How does an antibody grip a surface where charged and greasy side chains sit side by side? This site on an L-PSP family endoribonuclease mixes aspartate-rich loops, small hydrophobic patches and a helix bearing both acid and base. A binder must cover the nonpolar parts without stranding charges away from water.

Target sequence: MANHDLDFTPDLDPDSISSDVIGFNGILVSTQIPVRADGSLELGDITVQSECTLQALKVALERAGSSMDRVMHLTIYLTDMAERAAFNEVYKRFFAKPWPVRAAVGVASLAVEGMRVEVTAMAAKG

Starting antibody Fv: VH: QVQLVQSGAEVKKPGASVKVSCKASGYTFTDSVINWMRQAPGQGLEWMGWISVRNGETKYADKFQGRVTFTLDTSISTAYMELSRLRSDDTAVYYCARSLMRGSPAFDYWGQGTLVTVSS VL: DVVMTQSPLSLPVTLGQPASISCRSSQSVVLSPEFPSLHWYLQKPGQSPQLLIYKISKRASGVPDRFSGSGSGTDFTLKISRVEAEDVGVYYCMQGVQGPATFGQGTKLEIK

This is the structural model for those sequences.
């Protein structure tokens, strides 16, 4: 299967080994971490990390011609599942009915020291 | 090919305001964040804040909160910095610079600088 | 805020000799291998700063290979293997890993 049908929104870092958003047949995939608009890391409590991460997702999807209300699936990685309720309070500010499909998963660690949350989304383009 | 071109030098009196422009070319302006720095004569670099071109979000260094405003005119790929209630210790060269790198932001291109002189 | 401390602040060097500049951060600016948020800038006389080294050790476009960066955690070094006249200026280290961005005080390199 050729890669020629993939849509790219490239990562702006020239040394990056990942894409910001990838699309195929009207479906977009994006993984986001708690990064502020200027590219710095948000490593505060789960509430500010969740706000930052979901805002980064919103920006990435909009750049790729989509929106938060077109998210079909959200996988949520948390380093502490006791913090899931706090994440959910932030999530309800970014999403509404009809809700995306969700999976919330506890993990031992994430790639950055102090990172509490990472999300992967599948969204419909358009 | 990436360029940031700033407006020319300004001479101001204490209590006035100054507005410095920073016109970008050679890249997609909406993909960047514009940072503002200043450098007083014989001194080091001081970060003043940033504006996200995509959504207009701003962050101001605490020292300048309440006196500085960043704005955009995306139709001409230009960012602006306005500093009010000028004092003599605001005499400095003001720089704009873009940042693009997530997780490791660096200022890869800088404007040529704008000297603002505040004298009584 | 993360405090960046450079040494020396003044660095007179004989042409062709090596030079070394130290930068220390008040807390770690390397929180993963992918985000080593320590950068170096050179401000030549009468010019704006220019990016020299990013992510500790990567040379910016057009920077000669006599420049190298190294370090980890809180301690970082910029080295020039053989100083040339065009290397005169003020060197700044900078971090932006958690914001706000902060610079070292600057190291003025001069030919003696």
């Amino acid at each position: 299967m050729a890669n020629h049908d993939l849509d790219f929104t490239p990562d702006l870092d020239p040394d990056s080994i990942s894409s910001d958003v990838i699309g195929f047949n009207g479906i977009l995939v994006s993984t986001q971490i708690p990064v502020r608009a200027d590219g710095s890391l948000e490593l505060g409590d789960i509430t500010v990390q969740s706000e930052c991460t979901l805002q980064a997702l919103k920006v990435a999807l909009e750049r790729a011609g989509s929106s938060m209300d077109r998210v079909m699936h959200l996988t949520i990685y948390l380093t502490d599942m006791a913090e899931r309720a706090a994440f959910n309070e932030v999530y309800k500010r970014f999403f509404a009915k009809p809700w995306p499909v969700r999976a919330a998963v506890g993990v031992a660690s994430l790639a950055v020291e102090g990172m509490r949350v990472e999300v992967t989304a599948m969204a419909a383009k358009g | 090919q990436v360029q940031l071109v700033q407006s020319g030098a300004e001479v101001k009196k204490p209590g006035a305001s100054v507005k410095v422009s920073c016109k970008a070319s050679g890249y997609t302006f909406t993909d960047s964040v514009i940072n503002w720095m200043r450098q007083a004569p014989g001194q080091g670099l001081e970060w003043m804040g940033w504006i996200s071109v995509r959504n207009g979000e701003t962050k101001y260094a605490d020292k300048f909160q309440g006196r500085v405003t960043f704005t955009l005119d995306t139709s001409i790929s230009t960012a602006y910095m306005e500093l009010s209630r000028l004092r003599s210790d605001d005499t400095a060269v003001y720089y704009c610079a873009r940042s693009l790198m997530r997780g490791s932001p660096a200022f890869d291109y800088w404007g040529q600088g704008t000297l603002v002189t505040v004298s009584s | 805020d993360v405090v960046m401390t450079q040494s020396p602040l003044s660095l007179p060097v004989t042409l062709g000799q090596p030079a070394s500049i130290s930068c220390r951060s008040s807390q770690s600016v390397v929180l993963s291998p992918e985000f080593p948020s320590l950068h170096w800038y050179l401000q030549k006389p009468g010019q704006s700063p220019q990016l020299l080294i990013y992510k500790i050790s990567k040379r910016a476009s057009g920077v000669p290979d006599r420049f190298s960066g190294s370090g980890s955690g809180t301690d970082f070094t910029l080295k020039i293997s053989r100083v040339e006249a065009e290397d005169v200026g003020v060197y700044y280290c900078m971090q932006g890993v958690q914001g706000p961005a902060t610079f070292g005080q600057g190291t003025k390199l001069e030919i003696k």

All structures and outcomes here are computed, not measured. HC and LC mark the antibody's heavy and light chains, each numbered sequentially, and residues without a chain label belong to the target.

## HC 55 and HC 102

Problem: HC Asn55 grazes Gln55 and Val59, while HC Arg102 in CDR-H3 salt-bridges Asp20, hydrogen-bonds Gln32 and touches Val35. What follows from HC Asn55 to Leu with HC Arg102 to Tyr?

Solution: Predicted affinity increases, and this becomes the working design. In a shifted pose, HC Leu55 meets Gln55. HC Tyr102 lies against Val35, Arg36, Ala37, Ala56 and Val59, with a backbone hydrogen bond to Ala37. Spanning loop and helix may outweigh the lost salt bridge, though either swap could contribute.

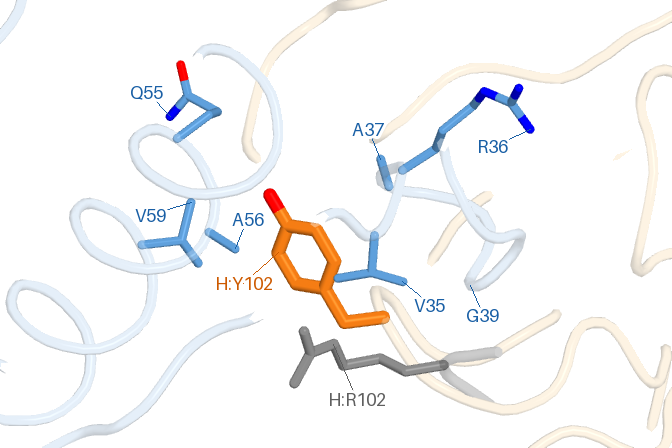
HC Arg102 (gray, overlaid on the new pose) to Tyr (orange), with target residues including Val35, Ala37 and Val59 in blue. Only one of the repeated predictions is pictured each time, with dashes for its possible hydrogen bonds; the discussion ignores those that don't recur across predictions.

## LC 97 and LC 99

Problem: In CDR-L3, LC Val97 brushes Ser40 and Leu41, and LC Gly99 skims Arg36. How do LC Val97 to Leu and LC Gly99 to Ser fare?

Solution: The variant ranks lower and is dropped. LC Leu97 gains packing and a backbone hydrogen bond with Leu41, while LC Ser99 stays peripheral. These contacts don't explain the loss.

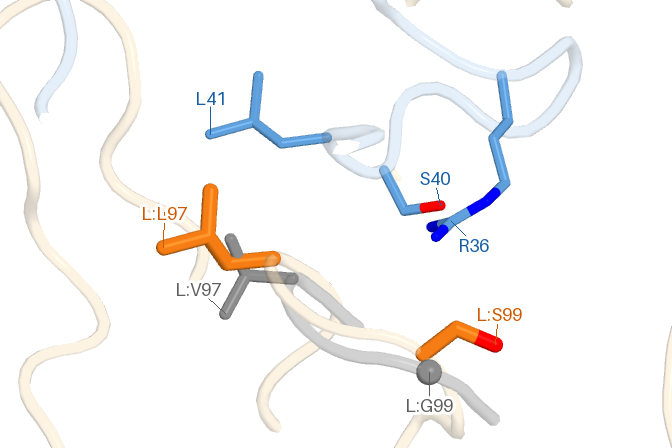
LC Val97 to Leu and LC Gly99 to Ser, beside Arg36, Ser40 and Leu41.

## HC 100 and LC 97

Problem: HC Leu100 lightly touches Leu12, Pro14 and Ala37, as LC Val97 does Ser40 and Leu41. What about HC Leu100 to Asn with LC Val97 to Tyr?

Solution: A large predicted loss leaves the working design unchanged. No reliable pose emerges to show why.

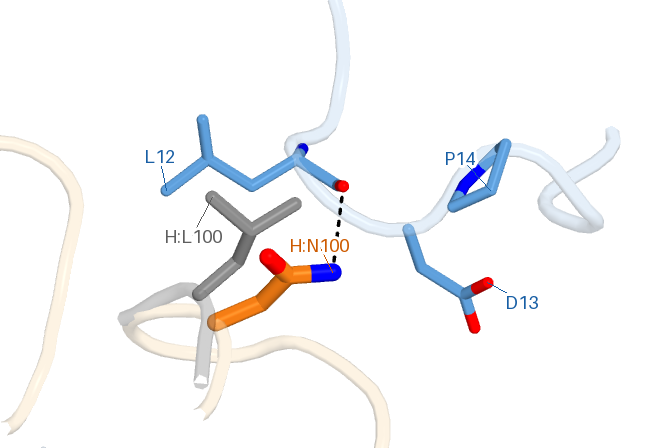
HC Leu100 to Asn, with Leu12, Asp13 and Pro14.

## HC 52 and HC 102

Problem: HC Ser52 in CDR-H2 just reaches Ala37, and HC Tyr102 spans loop and helix. What do HC Ser52 to Asn and HC Tyr102 to Phe do?

Solution: The modelled interaction gets much weaker, so neither stays. HC Asn52 hydrogen-bonds the Ala37 backbone, but HC Phe102 keeps only Val35. The new bond apparently cannot repay the lost packing.

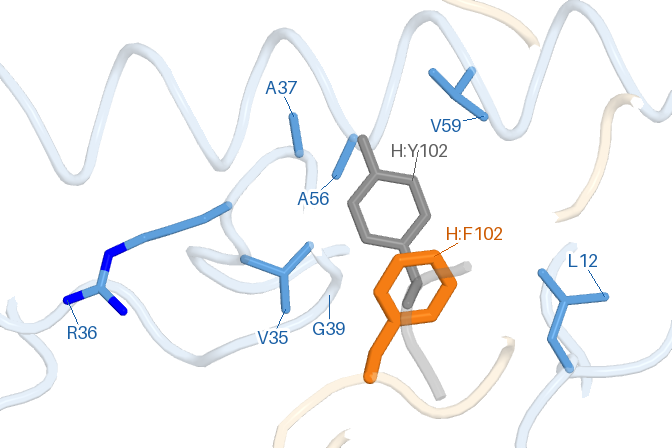
HC Tyr102 to Phe, near Val35, Ala37 and Val59.

## HC 57 and LC 58

Problem: HC Glu57 grazes Ala37, and LC Lys58 rests against Asp15. How does the site take HC Glu57 to Trp and LC Lys58 to Asn?

Solution: This variant ranks far lower and is discarded. Its pose is uncertain, so excess bulk and a lost positive charge near Asp15 are only guesses.

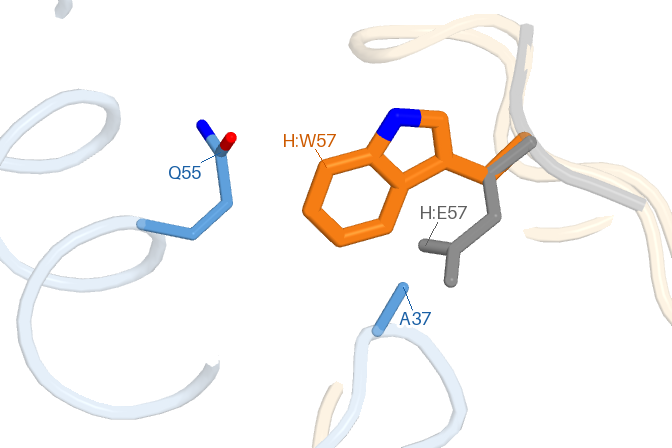
HC Glu57 to Trp, overlaid on the earlier pose, with Ala37 and Gln55.

## HC 100 and LC 31

Problem: HC Leu100 skims Leu12, Pro14 and Ala37, while LC Leu31 in CDR-L1 contacts Leu41. What comes of HC Leu100 to Arg and LC Leu31 to Pro?

Solution: The pair is predicted to bind better, and both carry forward. HC Arg100 leans on Pro14, LC Pro31 covers Leu41 and Val112, and LC Val97 gains a backbone hydrogen bond to Leu41. Proline may steady its loop, and arginine may suit the acidic stretch around Pro14.

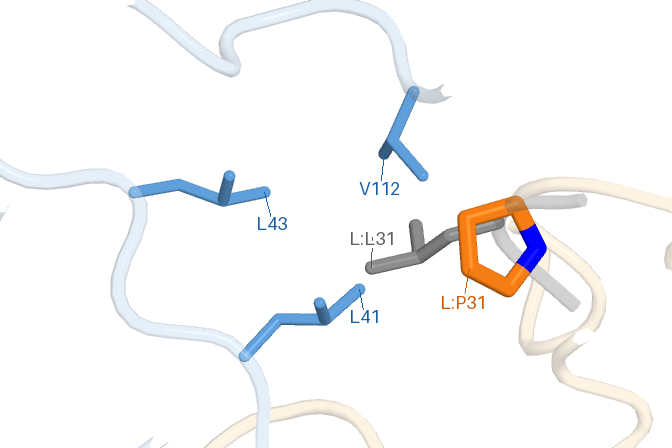
LC Leu31 to Pro, beside Leu41, Leu43 and Val112.

## Alanine at HC 52, arginine at HC 102

Problem: HC Ser52 still brushes Ala37, and HC Tyr102 now touches Leu12 as well as its earlier partners. What happens with HC Ser52 to Ala and HC Tyr102 to Arg?

Solution: Predicted affinity decreases, and the working design stands. HC Ala52 nestles against Ala37. HC Arg102 recovers Asp20 and Gln32 but gives up the helix and the Ala37 backbone bond, probably a poor trade.

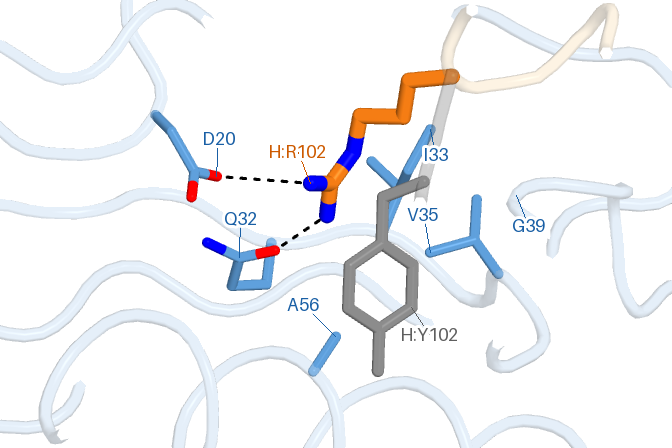
HC Tyr102 to Arg, the old binder overlaid on the new pose, with Asp20, Gln32 and Val35.

## HC 100 and HC 102

Problem: HC Arg100 contacts Pro14, and HC Tyr102 links Ala37's loop to the helix. What if both revert, HC Arg100 to Leu and HC Tyr102 to Arg?

Solution: The result is a predicted loss, and neither is kept. The pose shifts, with HC Leu100 on Leu12 and HC Arg102 bonding to Asp20 and Gln32. Again, those polar links seem not to replace the ring's broad contact.

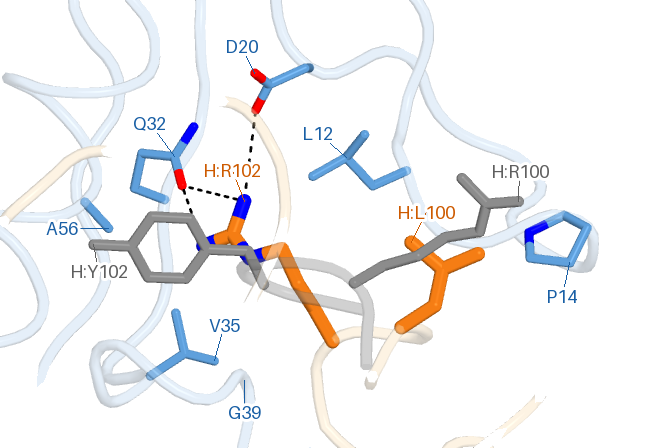
HC Tyr102 to Arg and HC Arg100 to Leu, with Leu12, Pro14, Asp20 and Gln32.

## Phenylalanine at HC 55 and HC 102

Problem: HC Leu55 sits on Gln55, and HC Tyr102 reaches the same helix at Ala56 and Val59. How do HC Leu55 to Phe and HC Tyr102 to Phe compare?

Solution: They rank far lower and are set aside. HC Phe55 adds Val59, and HC Phe102 retains every partner except Leu12, so the contacts hardly explain the drop. The missing hydroxyl or the bulkier HC 55 could be responsible.

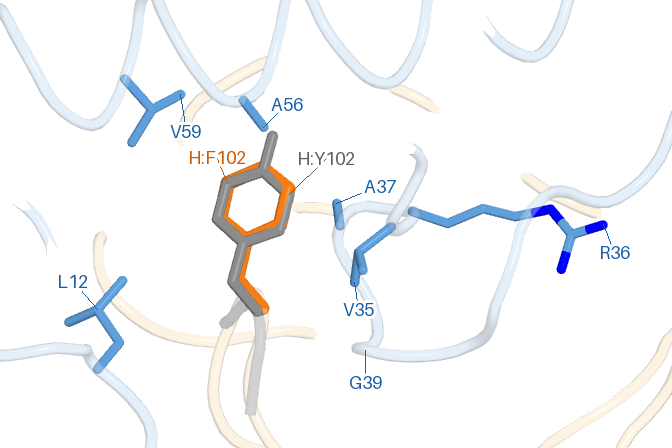
HC Tyr102 to Phe, with Leu12, Val35, Ala37 and Val59.

## HC 102 and HC 105

Problem: HC Tyr102 packs across loop and helix, whereas HC Pro105 only skims Asp38 and Gly39. What about HC Tyr102 to Gly with HC Pro105 to Leu?

Solution: Predicted affinity decreases sharply, so both are dropped. HC Leu105 meets Asp38, but HC Gly102 makes only glancing contacts, and HC Arg54 and HC Met101 lose Val59. Removing the ring likely loosens the hold on the helix.

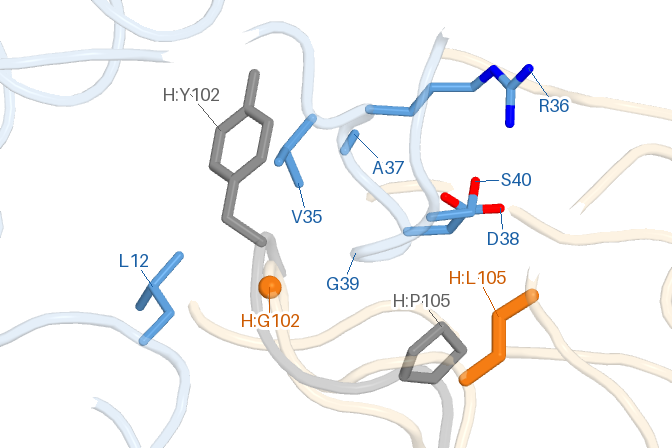
HC Tyr102 to Gly and HC Pro105 to Leu, along Val35 through Ser40.

## HC 52 and LC 54

Problem: HC Ser52 grazes Ala37, and the framework residue LC Tyr54 grazes Asp15. Where do HC Ser52 to Asp and LC Tyr54 to Leu lead?

Solution: The variant is predicted to bind much worse and is not kept. There is no dependable pose, though an added acid near Asp38 might be repelled.

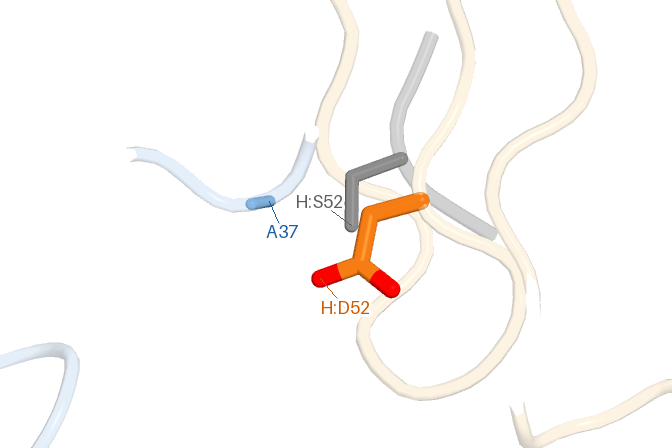
HC Ser52 to Asp, with Ala37.

## HC 54 and LC 99

Problem: HC Arg54 lies against Val59 and the like-charged Arg63, while LC Gly99 brushes Arg36. What do HC Arg54 to Tyr and LC Gly99 to Ser bring?

Solution: The modelled interaction gets stronger, and both join the working design. HC Tyr54 keeps the helix packing and hydrogen-bonds Glu62, while LC Ser99 merely skims Arg36 and Ser40. The new bond and relief of charge repulsion are plausible causes, although neither swap is tested alone.

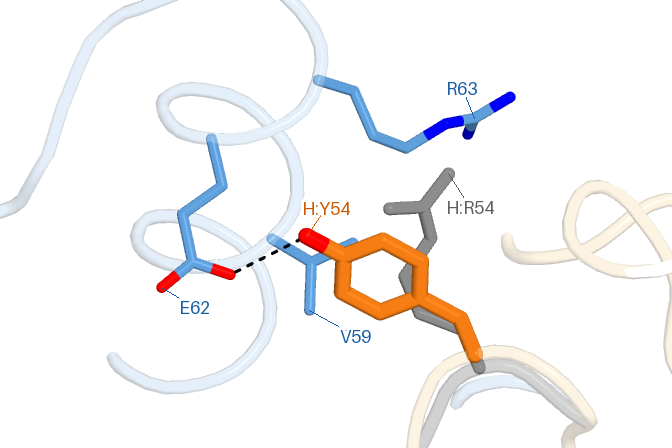
HC Arg54 to Tyr, beside Val59, Glu62 and Arg63.

## Arginine at HC 52, phenylalanine at HC 102

Problem: HC Ser52 sits at the edge of Ala37, whose backbone bonds to HC Tyr102. How do HC Ser52 to Arg and HC Tyr102 to Phe fare?

Solution: A steep predicted loss rules them out. Crowding around Ala37 is possible, but the pose is too uncertain to tell.

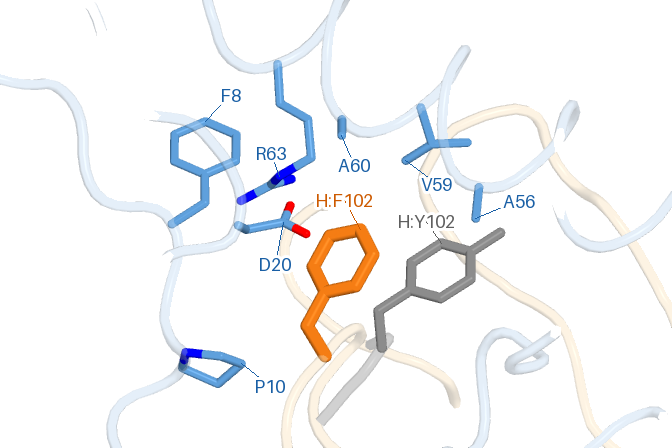
HC Tyr102 to Phe, with Phe8, Pro10, Val59 and Arg63.

## HC 50 and HC 100

Problem: HC Trp50 covers Arg36 through Asp38 and hydrogen-bonds Asp38. HC Arg100 now holds Asp11 by a salt bridge and a hydrogen bond to its backbone. What follows from HC Trp50 to Lys and HC Arg100 to Asn?

Solution: The variant ranks far lower, and the working design stays. No trustworthy pose results, perhaps because two anchors vanish together.

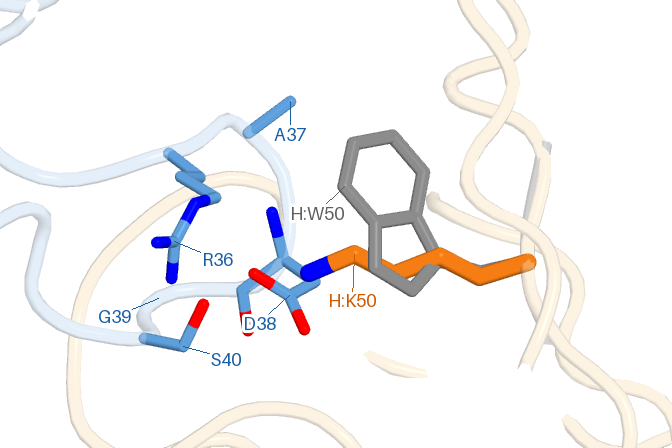
HC Trp50 to Lys, overlaid on the earlier pose, along Arg36 through Ser40.

## What this target wants

The best design is predicted to bind far better than the start. It carries HC Tyr54, HC Leu55, HC Arg100, HC Tyr102, LC Pro31 and LC Ser99.

Final sequence: VH: QVQLVQSGAEVKKPGASVKVSCKASGYTFTDSVINWMRQAPGQGLEWMGWISVYLGETKYADKFQGRVTFTLDTSISTAYMELSRLRSDDTAVYYCARSRMYGSPAFDYWGQGTLVTVSS VL: DVVMTQSPLSLPVTLGQPASISCRSSQSVVPSPEFPSLHWYLQKPGQSPQLLIYKISKRASGVPDRFSGSGSGTDFTLKISRVEAEDVGVYYCMQGVQSPATFGQGTKLEIK

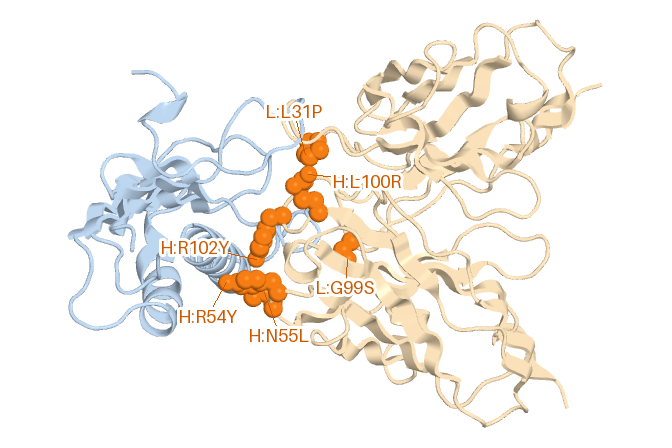
The final complex, with the target pale blue, the binder pale orange and changed side chains as orange spheres.

The predictions favor aromatic packing around Val35 through Asp38, supplied by HC Trp50 and HC Tyr102. On the helix, they favor uncharged side chains: HC Tyr54, HC Leu55 and HC Met101. Nonpolar LC Pro31, LC Phe35 and LC Val97 surround Leu41. Charges fit where they find partners, with HC Arg100 at Asp11, LC Lys55 at Asp13 and Asp15, and HC Asp31 at Arg63.

Because the swaps come in pairs, individual blame is tentative. Still, every variant replacing HC Tyr102, changing HC Ser52 or enlarging LC Val97 ranks lower. The predictions argue against those moves, and probably against a positive charge facing Arg63.